# Replacements in a minibinder against a Takahashivirus virion protein

A phenylalanine on the target's first strand lay at the heart of the site, between a helix and a strand of the 63-residue minibinder. The target was a Takahashivirus virion protein, or possibly one domain of it. All structures were computer models, and the effects on binding were predicted from them rather than measured.

Target sequence: MKLSFRAIKESLLNSINTIGTIIFTNERNLYIVGSNGQKLKISDLIVVESEDELNSLTEKIQNKLYLTKDNYKIYIWNGSIFKPITDGSNSKKRETITPLKGQSSFTVPFSFNTGGSLKIYRNGVFQDLNIDYTEDQNTNSILLKTPTDDDEIFTLIID

Starting binder: DMFRADIRIFVGGREYKFVYIFKGMPLVDVIYSVMDIVRRAAEYFFGKGYEDMKAEVEINRIN

Co-folded model of the target and the binder:
Amino acid sequence: MKLSFRAIKESLLNSINTIGTIIFTNERNLYIVGSNGQKLKISDLIVVESEDELNSLTEKIQNKLYLTKDNYKIYIWNGSIFKPITDGSNSKKRETITPLKGQSSFTVPFSFNTGGSLKIYRNGVFQDLNIDYTEDQNTNSILLKTPTDDDEIFTLIID
Amino acid sequence: DMFRADIRIFVGGREYKFVYIFKGMPLVDVIYSVMDIVRRAAEYFFGKGYEDMKAEVEINRIN
């Protein structure tokens, strides 16, 4: 888990725009920088067992931090999705998976941002976003146009 | 559970490094402890006349 902090005067709060930064001020206020640069005041962490429990919550509180115990991640609810605040989204990732036969979707084994940062090879063949598959940020998964067959190998890359 | 927190503090063009070991604590309590360490460091440097401090923290399970 990686956490980024800034401690500044309250009057300088708007000078910090790096997403996911935790800000302490000289007035003892605590904030996080949201995805559009807004400063969101933070209260206590909400602890859940897993991402499945996190996504199953009947009440999702905006500006609350959530901790998943199974994978040791911290998320913020932005009104639409749980976004990781320890975002290493520019970190290089490479994983190979073999889904079961007949799957129309599978979970990506690392966090990714929608919009083409994820590259997918199916049996060594490059797949086109919005043609061969779509992305679901809410489940951290992809949806295949054609279900999997026996012994298919997917290579998933962020570079 | 046992956790290692590597804390890097940047203030006044200098870097300060700290390592903390937490034993018998859930991760949520480790996070609160790290946040308190960073806050107390910020208060110390504010008292020295600094207006801006940065900290980078890495928390790893080590058992």

The binder's third strand paired with the target's first, while its helix covered that phenylalanine, target F5. Each trial was compared with the parent sequence, the best design up to that point.

## Trial 1: L to Y at position 27, E to R at position 51

Binder L27, in the helix, touched target M1, L67 and Y72; loop residue E51 formed a salt bridge with target K9. The pair was predicted to be neutral and was dropped. Y27 kept the same neighbours, while R51 put like charges together, suggesting that the salt bridge mattered little.

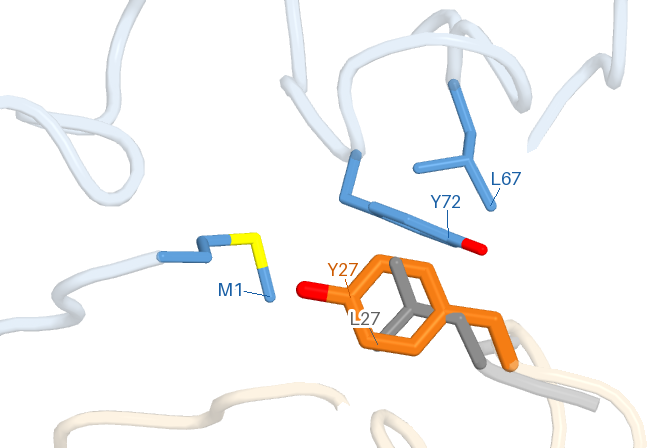
L to Y at position 27 beside target M1, L67 and Y72, with the old side chain gray, the new one orange and target residues blue. Dashes in these pictures mark polar contacts in a single prediction; the text goes by what most predictions agree on, which may be fewer bonds.

## Trial 2: I to L at position 31, Y to M at position 32, I to V at position 59

Binder I31 touched target M1 and L45, Y32 hydrogen-bonded to the L45 backbone, and strand residue I59 lay against M1. The predicted effect was neutral, so the parent sequence stayed. L31 lost L45, M32 lost the hydrogen bond, and V59 kept only its backbone pairing. These nonpolar alternatives seemed tolerable together.

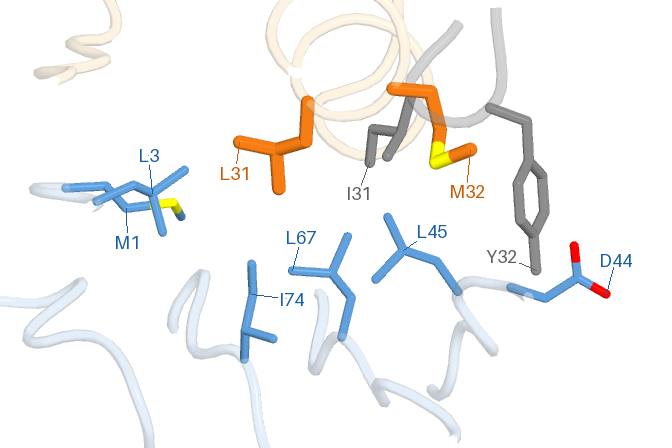
I to L at position 31 and Y to M at position 32, near target M1, L45 and L67.

## Trial 3: K to I at position 17, L to W at position 27

Binder K17, on the second strand, had no persistent target contact; L27 touched target M1, L67 and Y72. Predicted to be beneficial, both replacements entered the parent sequence. W27 rested against M1 and Y72, while I17 still had no lasting partner. Tryptophan's broad ring may suit this patch, and isoleucine favors strands, but neither effect was isolated.

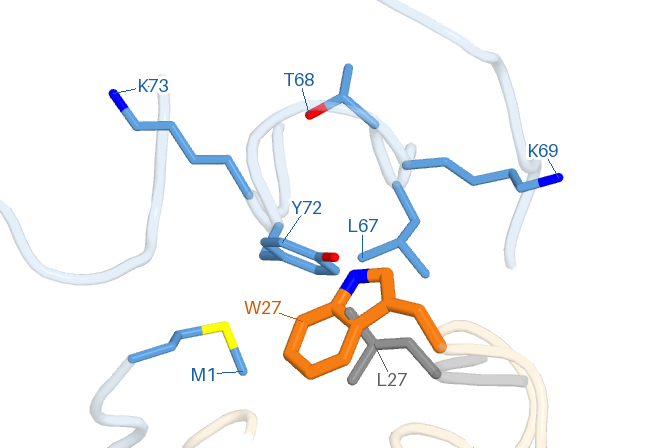
L to W at position 27 near target M1, L67 and Y72.

## Trial 4: I to T at position 31, E to Q at position 56, R to I at position 61

Binder I31 now contacted target L67 and I74, while E56 and R61 hydrogen-bonded to target S4 and Y72. The set was predicted to be deleterious and was discarded. No reliable binding arrangement emerged. A polar threonine in a hydrophobic patch, or the loss of arginine's hydrogen bond, might have contributed.

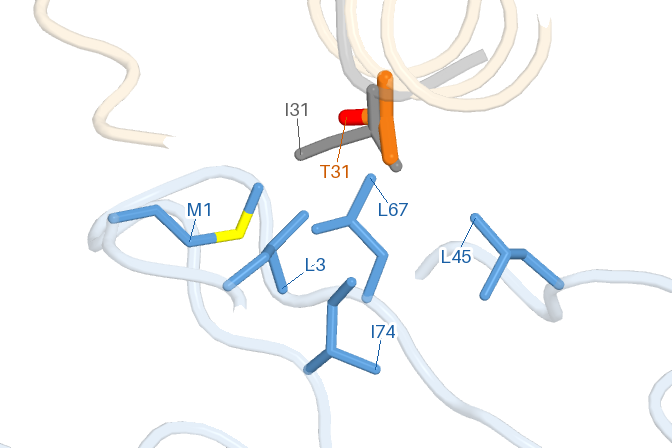
I to T at position 31 near target L45, L67 and I74.

## Trial 5: E to D at position 51, K to G at position 54, N to D at position 60

Binder E51 held target K9 through a backbone hydrogen bond and a salt bridge. On the third strand, K54 leaned on target R6 and N60 grazed M1. This combination was predicted to be beneficial and was carried forward. D51 kept the backbone bond without the salt bridge, G54 only brushed target F5 and R6, and D60 just reached R94. Less positive charge may have suited this basic stretch of the target.

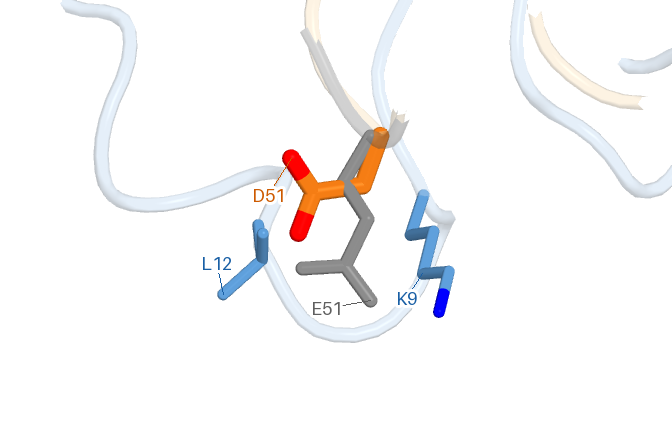
E to D at position 51 near target K9 and L12, with the old binder overlaid on the new pose.

## Trial 6: Y to W at position 16

Binder Y16, on the second strand, made no consistent target contact. The replacement was predicted to be strongly beneficial and joined the parent sequence. W16 settled against target G124 and V125, while binder R8 gained contact with target I157 and E58 with N90. The larger ring probably reached a loop that tyrosine could not hold, helping to seat the binder's sheet on a second surface.

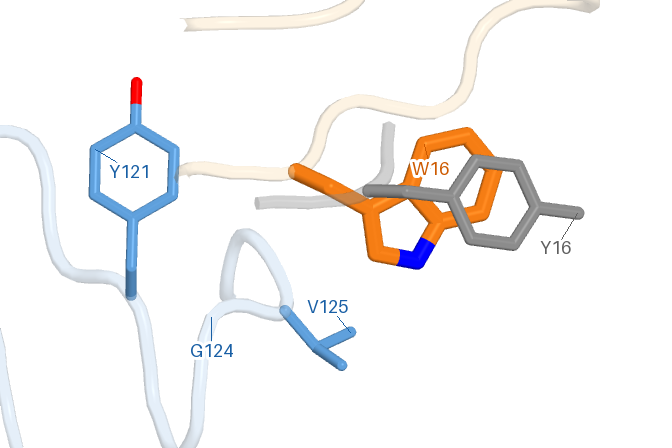
Y to W at position 16 near target Y121, G124 and V125.

## Trial 7: M to D at position 53

Binder M53 lay against target A7 and paired with its backbone. Aspartate was predicted to be strongly deleterious and was rejected. D53 only skimmed target R6 and A7, and the backbone bond disappeared. A short, charged residue with little liking for strands probably loosened this end of the pairing.

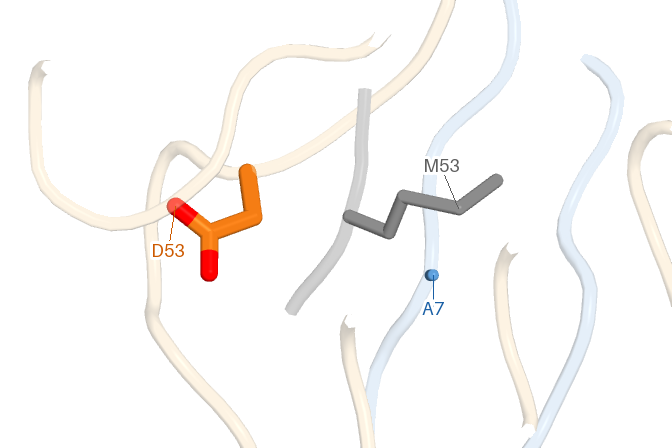
M to D at position 53 beside target A7.

## Trial 8: R to P at position 8, Y to F at position 50, A to Y at position 55

Binder R8, on the first strand, touched target Y121 and I157 and formed a salt bridge with D159. Y50 grazed target K9, and A55 paired with and touched F5. The prediction was strongly deleterious, and the set was dropped. The complex could not be modelled confidently. Proline may have disrupted its strand, or tyrosine may have crowded target F5.

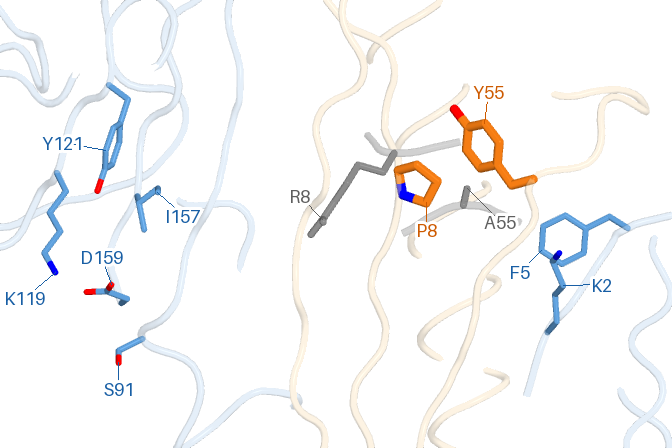
R to P at position 8 and A to Y at position 55, with target F5, Y121, I157 and D159.

## Trial 9: F to M at position 46, D to E at position 52, M to I at position 53

Binder F46, in the helix, covered target A7, I8, T25 and N26. D52 formed a salt bridge with target R6, and M53 touched A7. Together the replacements were predicted to be deleterious, leaving the parent sequence in place. E52 kept the bridge, but M46 reached only I8 and N26, I53 retained just its backbone bond, and D51 let go of target K9. Thinner packing around A7 was a plausible cause.

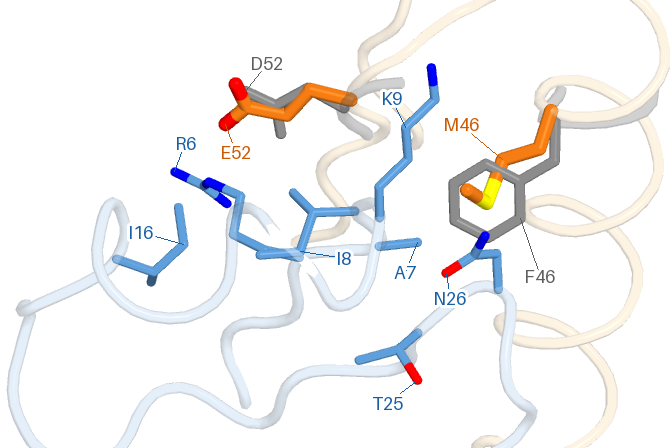
F to M at position 46 and D to E at position 52, near target R6, A7, I8 and N26.

## Trial 10: I to V at position 17

Binder I17 by now touched target Y121, G124 and T155, with a backbone hydrogen bond to G124. Shortening it was predicted to be strongly deleterious, so isoleucine stayed. V17 held none of these contacts, and binder R4 and R8 lost target T96 and I157, respectively. One extra carbon apparently helped anchor the whole second surface.

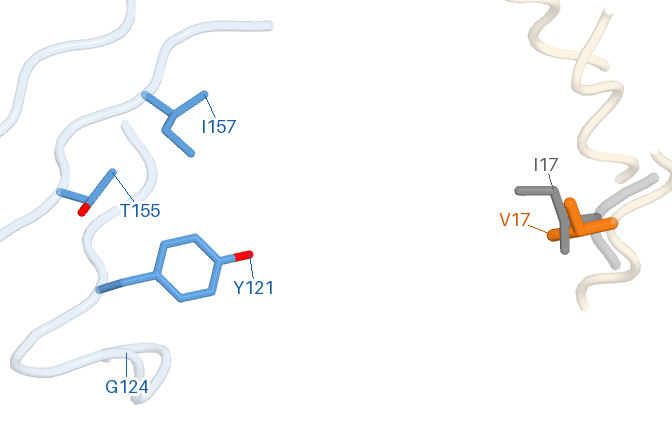
I to V at position 17 near target Y121, G124 and T155.

## Trial 11: R to K at position 14, E to A at position 15, Y to R at position 50

Binder R14 had no regular target partner, and Y50 brushed target K9. E15 hydrogen-bonded to target Y121 and the F126 backbone. A strongly deleterious prediction ruled this set out. None of the new residues held a contact, and binder R4 and D6 lost theirs around target R94. Removing glutamate's grip on Y121 was one possible cause.

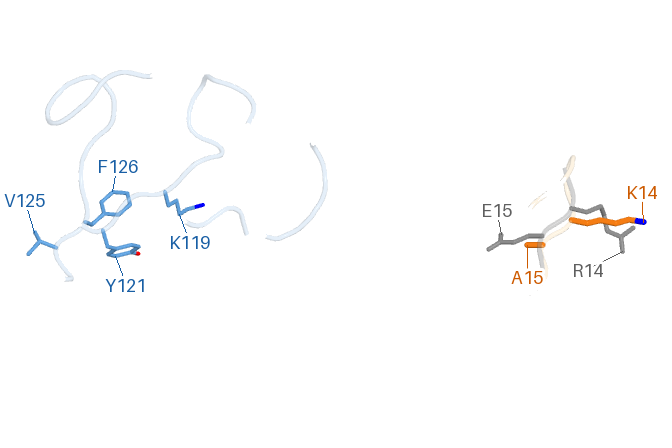
E to A at position 15 and R to K at position 14, near target Y121, V125 and F126.

## Trial 12: D to W at position 6, D to L at position 60

Binder D6 and D60, on the first and third strands, each formed a salt bridge with target R94. The pair was predicted to be strongly deleterious and was not kept. W6 still touched R94, but L60 merely grazed target M1. Both bridges were gone, suggesting that hydrophobic bulk could not substitute for negative charge here.

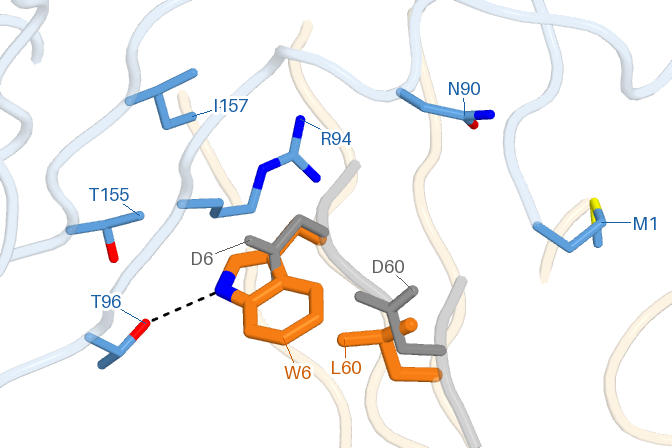
D to W at position 6 and D to L at position 60, near target M1 and R94.

## Trial 13: R to S at position 14

Binder R14, on the second strand, had no stable contact with the target. Serine proved strongly deleterious in the prediction and was discarded. S14 made no contact either, yet binder R8 lost target Y121 and I157. The contacts did not explain why, though R14 may have supported the binder's sheet. Its replacement could therefore also have mattered in trial 11.

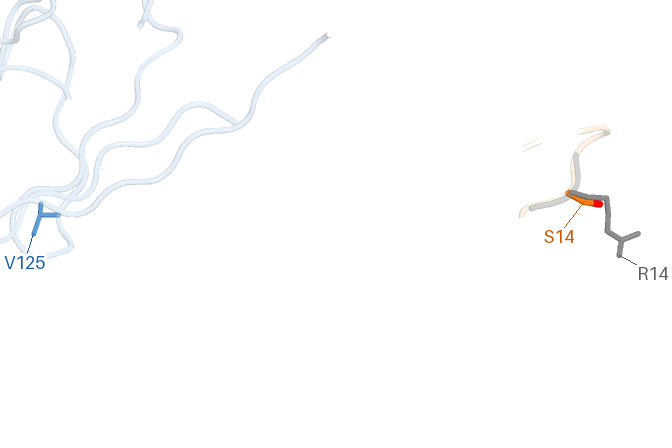
R to S at position 14 near target V125.

## Trial 14: R to Y at position 4, D to Y at position 51, E to S at position 58

Binder R4 hydrogen-bonded to target T96, and D51 paired with the K9 backbone. E58 hydrogen-bonded to target S91 and formed a salt bridge with R94. The three were predicted to be strongly deleterious, and the parent sequence stood. Y4 found no partner, Y51 touched K9 and N26 without the backbone bond, and S58 only skimmed target M1 and K2. The combined loss of polar links probably mattered.

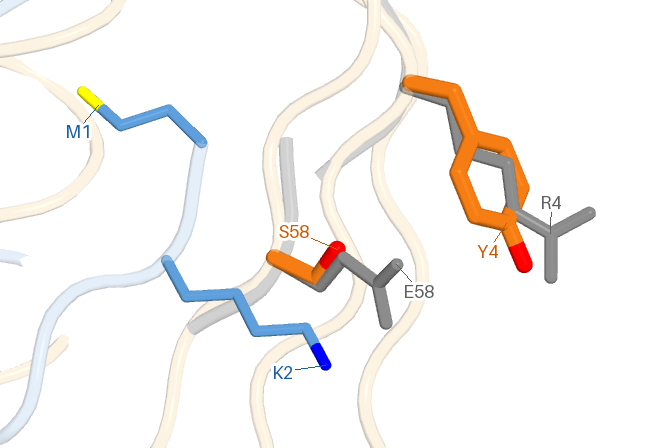
E to S at position 58 and R to Y at position 4, with target M1 and K2 and the old binder overlaid on the new pose.

## Trial 15: E to D at position 15, Y to D at position 32, D to S at position 60

Binder E15 engaged target Y121 and F126, Y32 rested on L45, and D60 bridged to R94. This set was dropped, its predicted effect being strongly deleterious. D15 kept Y121 but lost F126, D32 scarcely reached L45, and S60 had no partner. Shorter side chains apparently weakened three separate patches, in unknown proportions.

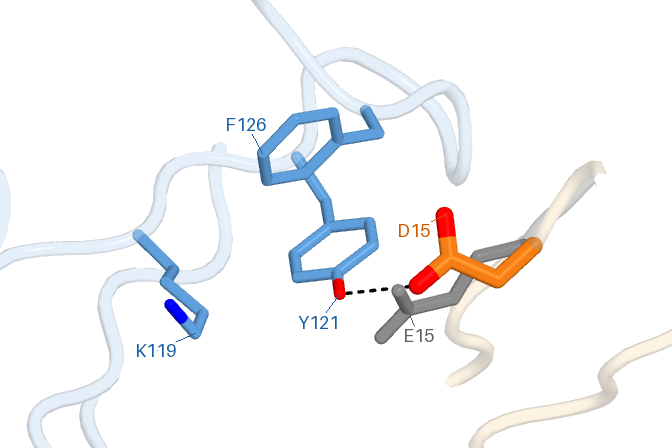
E to D at position 15 near target K119, Y121 and F126.

## Trial 16: I to F at position 17, D to E at position 51

Binder I17 fitted against target Y121, G124 and T155, while D51 touched K9 and L12. The replacements were predicted to be deleterious and were not adopted. F17 kept the backbone bond but traded packing against G124 for I157; E51 regained the K9 salt bridge but lost L12. The ring may have fitted less well, although the two effects were not separated.

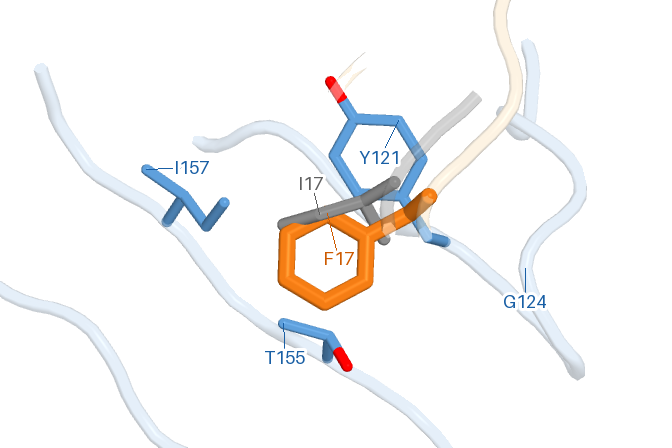
I to F at position 17 near target Y121, G124, T155 and I157.

## What the predictions favored

The best design came from trial 6 and was predicted to be far better than the start, with a confidently modelled interface. It carried the binder replacements W16, I17, W27, D51, G54 and D60.

Final binder: DMFRADIRIFVGGREWIFVYIFKGMPWVDVIYSVMDIVRRAAEYFFGKGYDDMGAEVEIDRIN

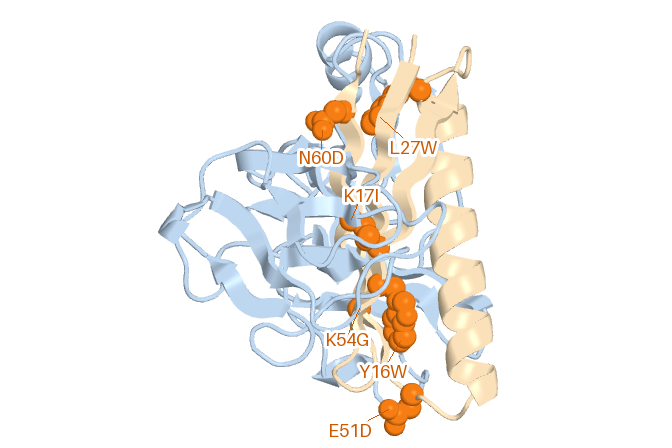
The final complex, with the target pale blue, the binder pale orange and side chains that differ from the start as orange spheres.

The predictions favored a binder strand paired with target M1 to A7, with methionine at position 53 and a small residue at 55. Beside it, the helix covered hydrophobic target surface with nonpolar or aromatic side chains, including W27, I31, Y32 and F46. Binder M35 and V38 lay over target F5 but were never varied.

On the surface around target Y121 and G124, single replacements supported tryptophan at binder position 16, isoleucine over valine at 17, and arginine over serine at 14. Grouped replacements gave less direct support to E15, R8 and the acidic residues at 6, 58 and 60 that surrounded target R94.

The predictions argued against aspartate at 53, shortening I17 and stripping the acids around target R94. Proline in the first strand and a polar residue at 31 were also suspect, while a salt bridge to target K9 appeared dispensable.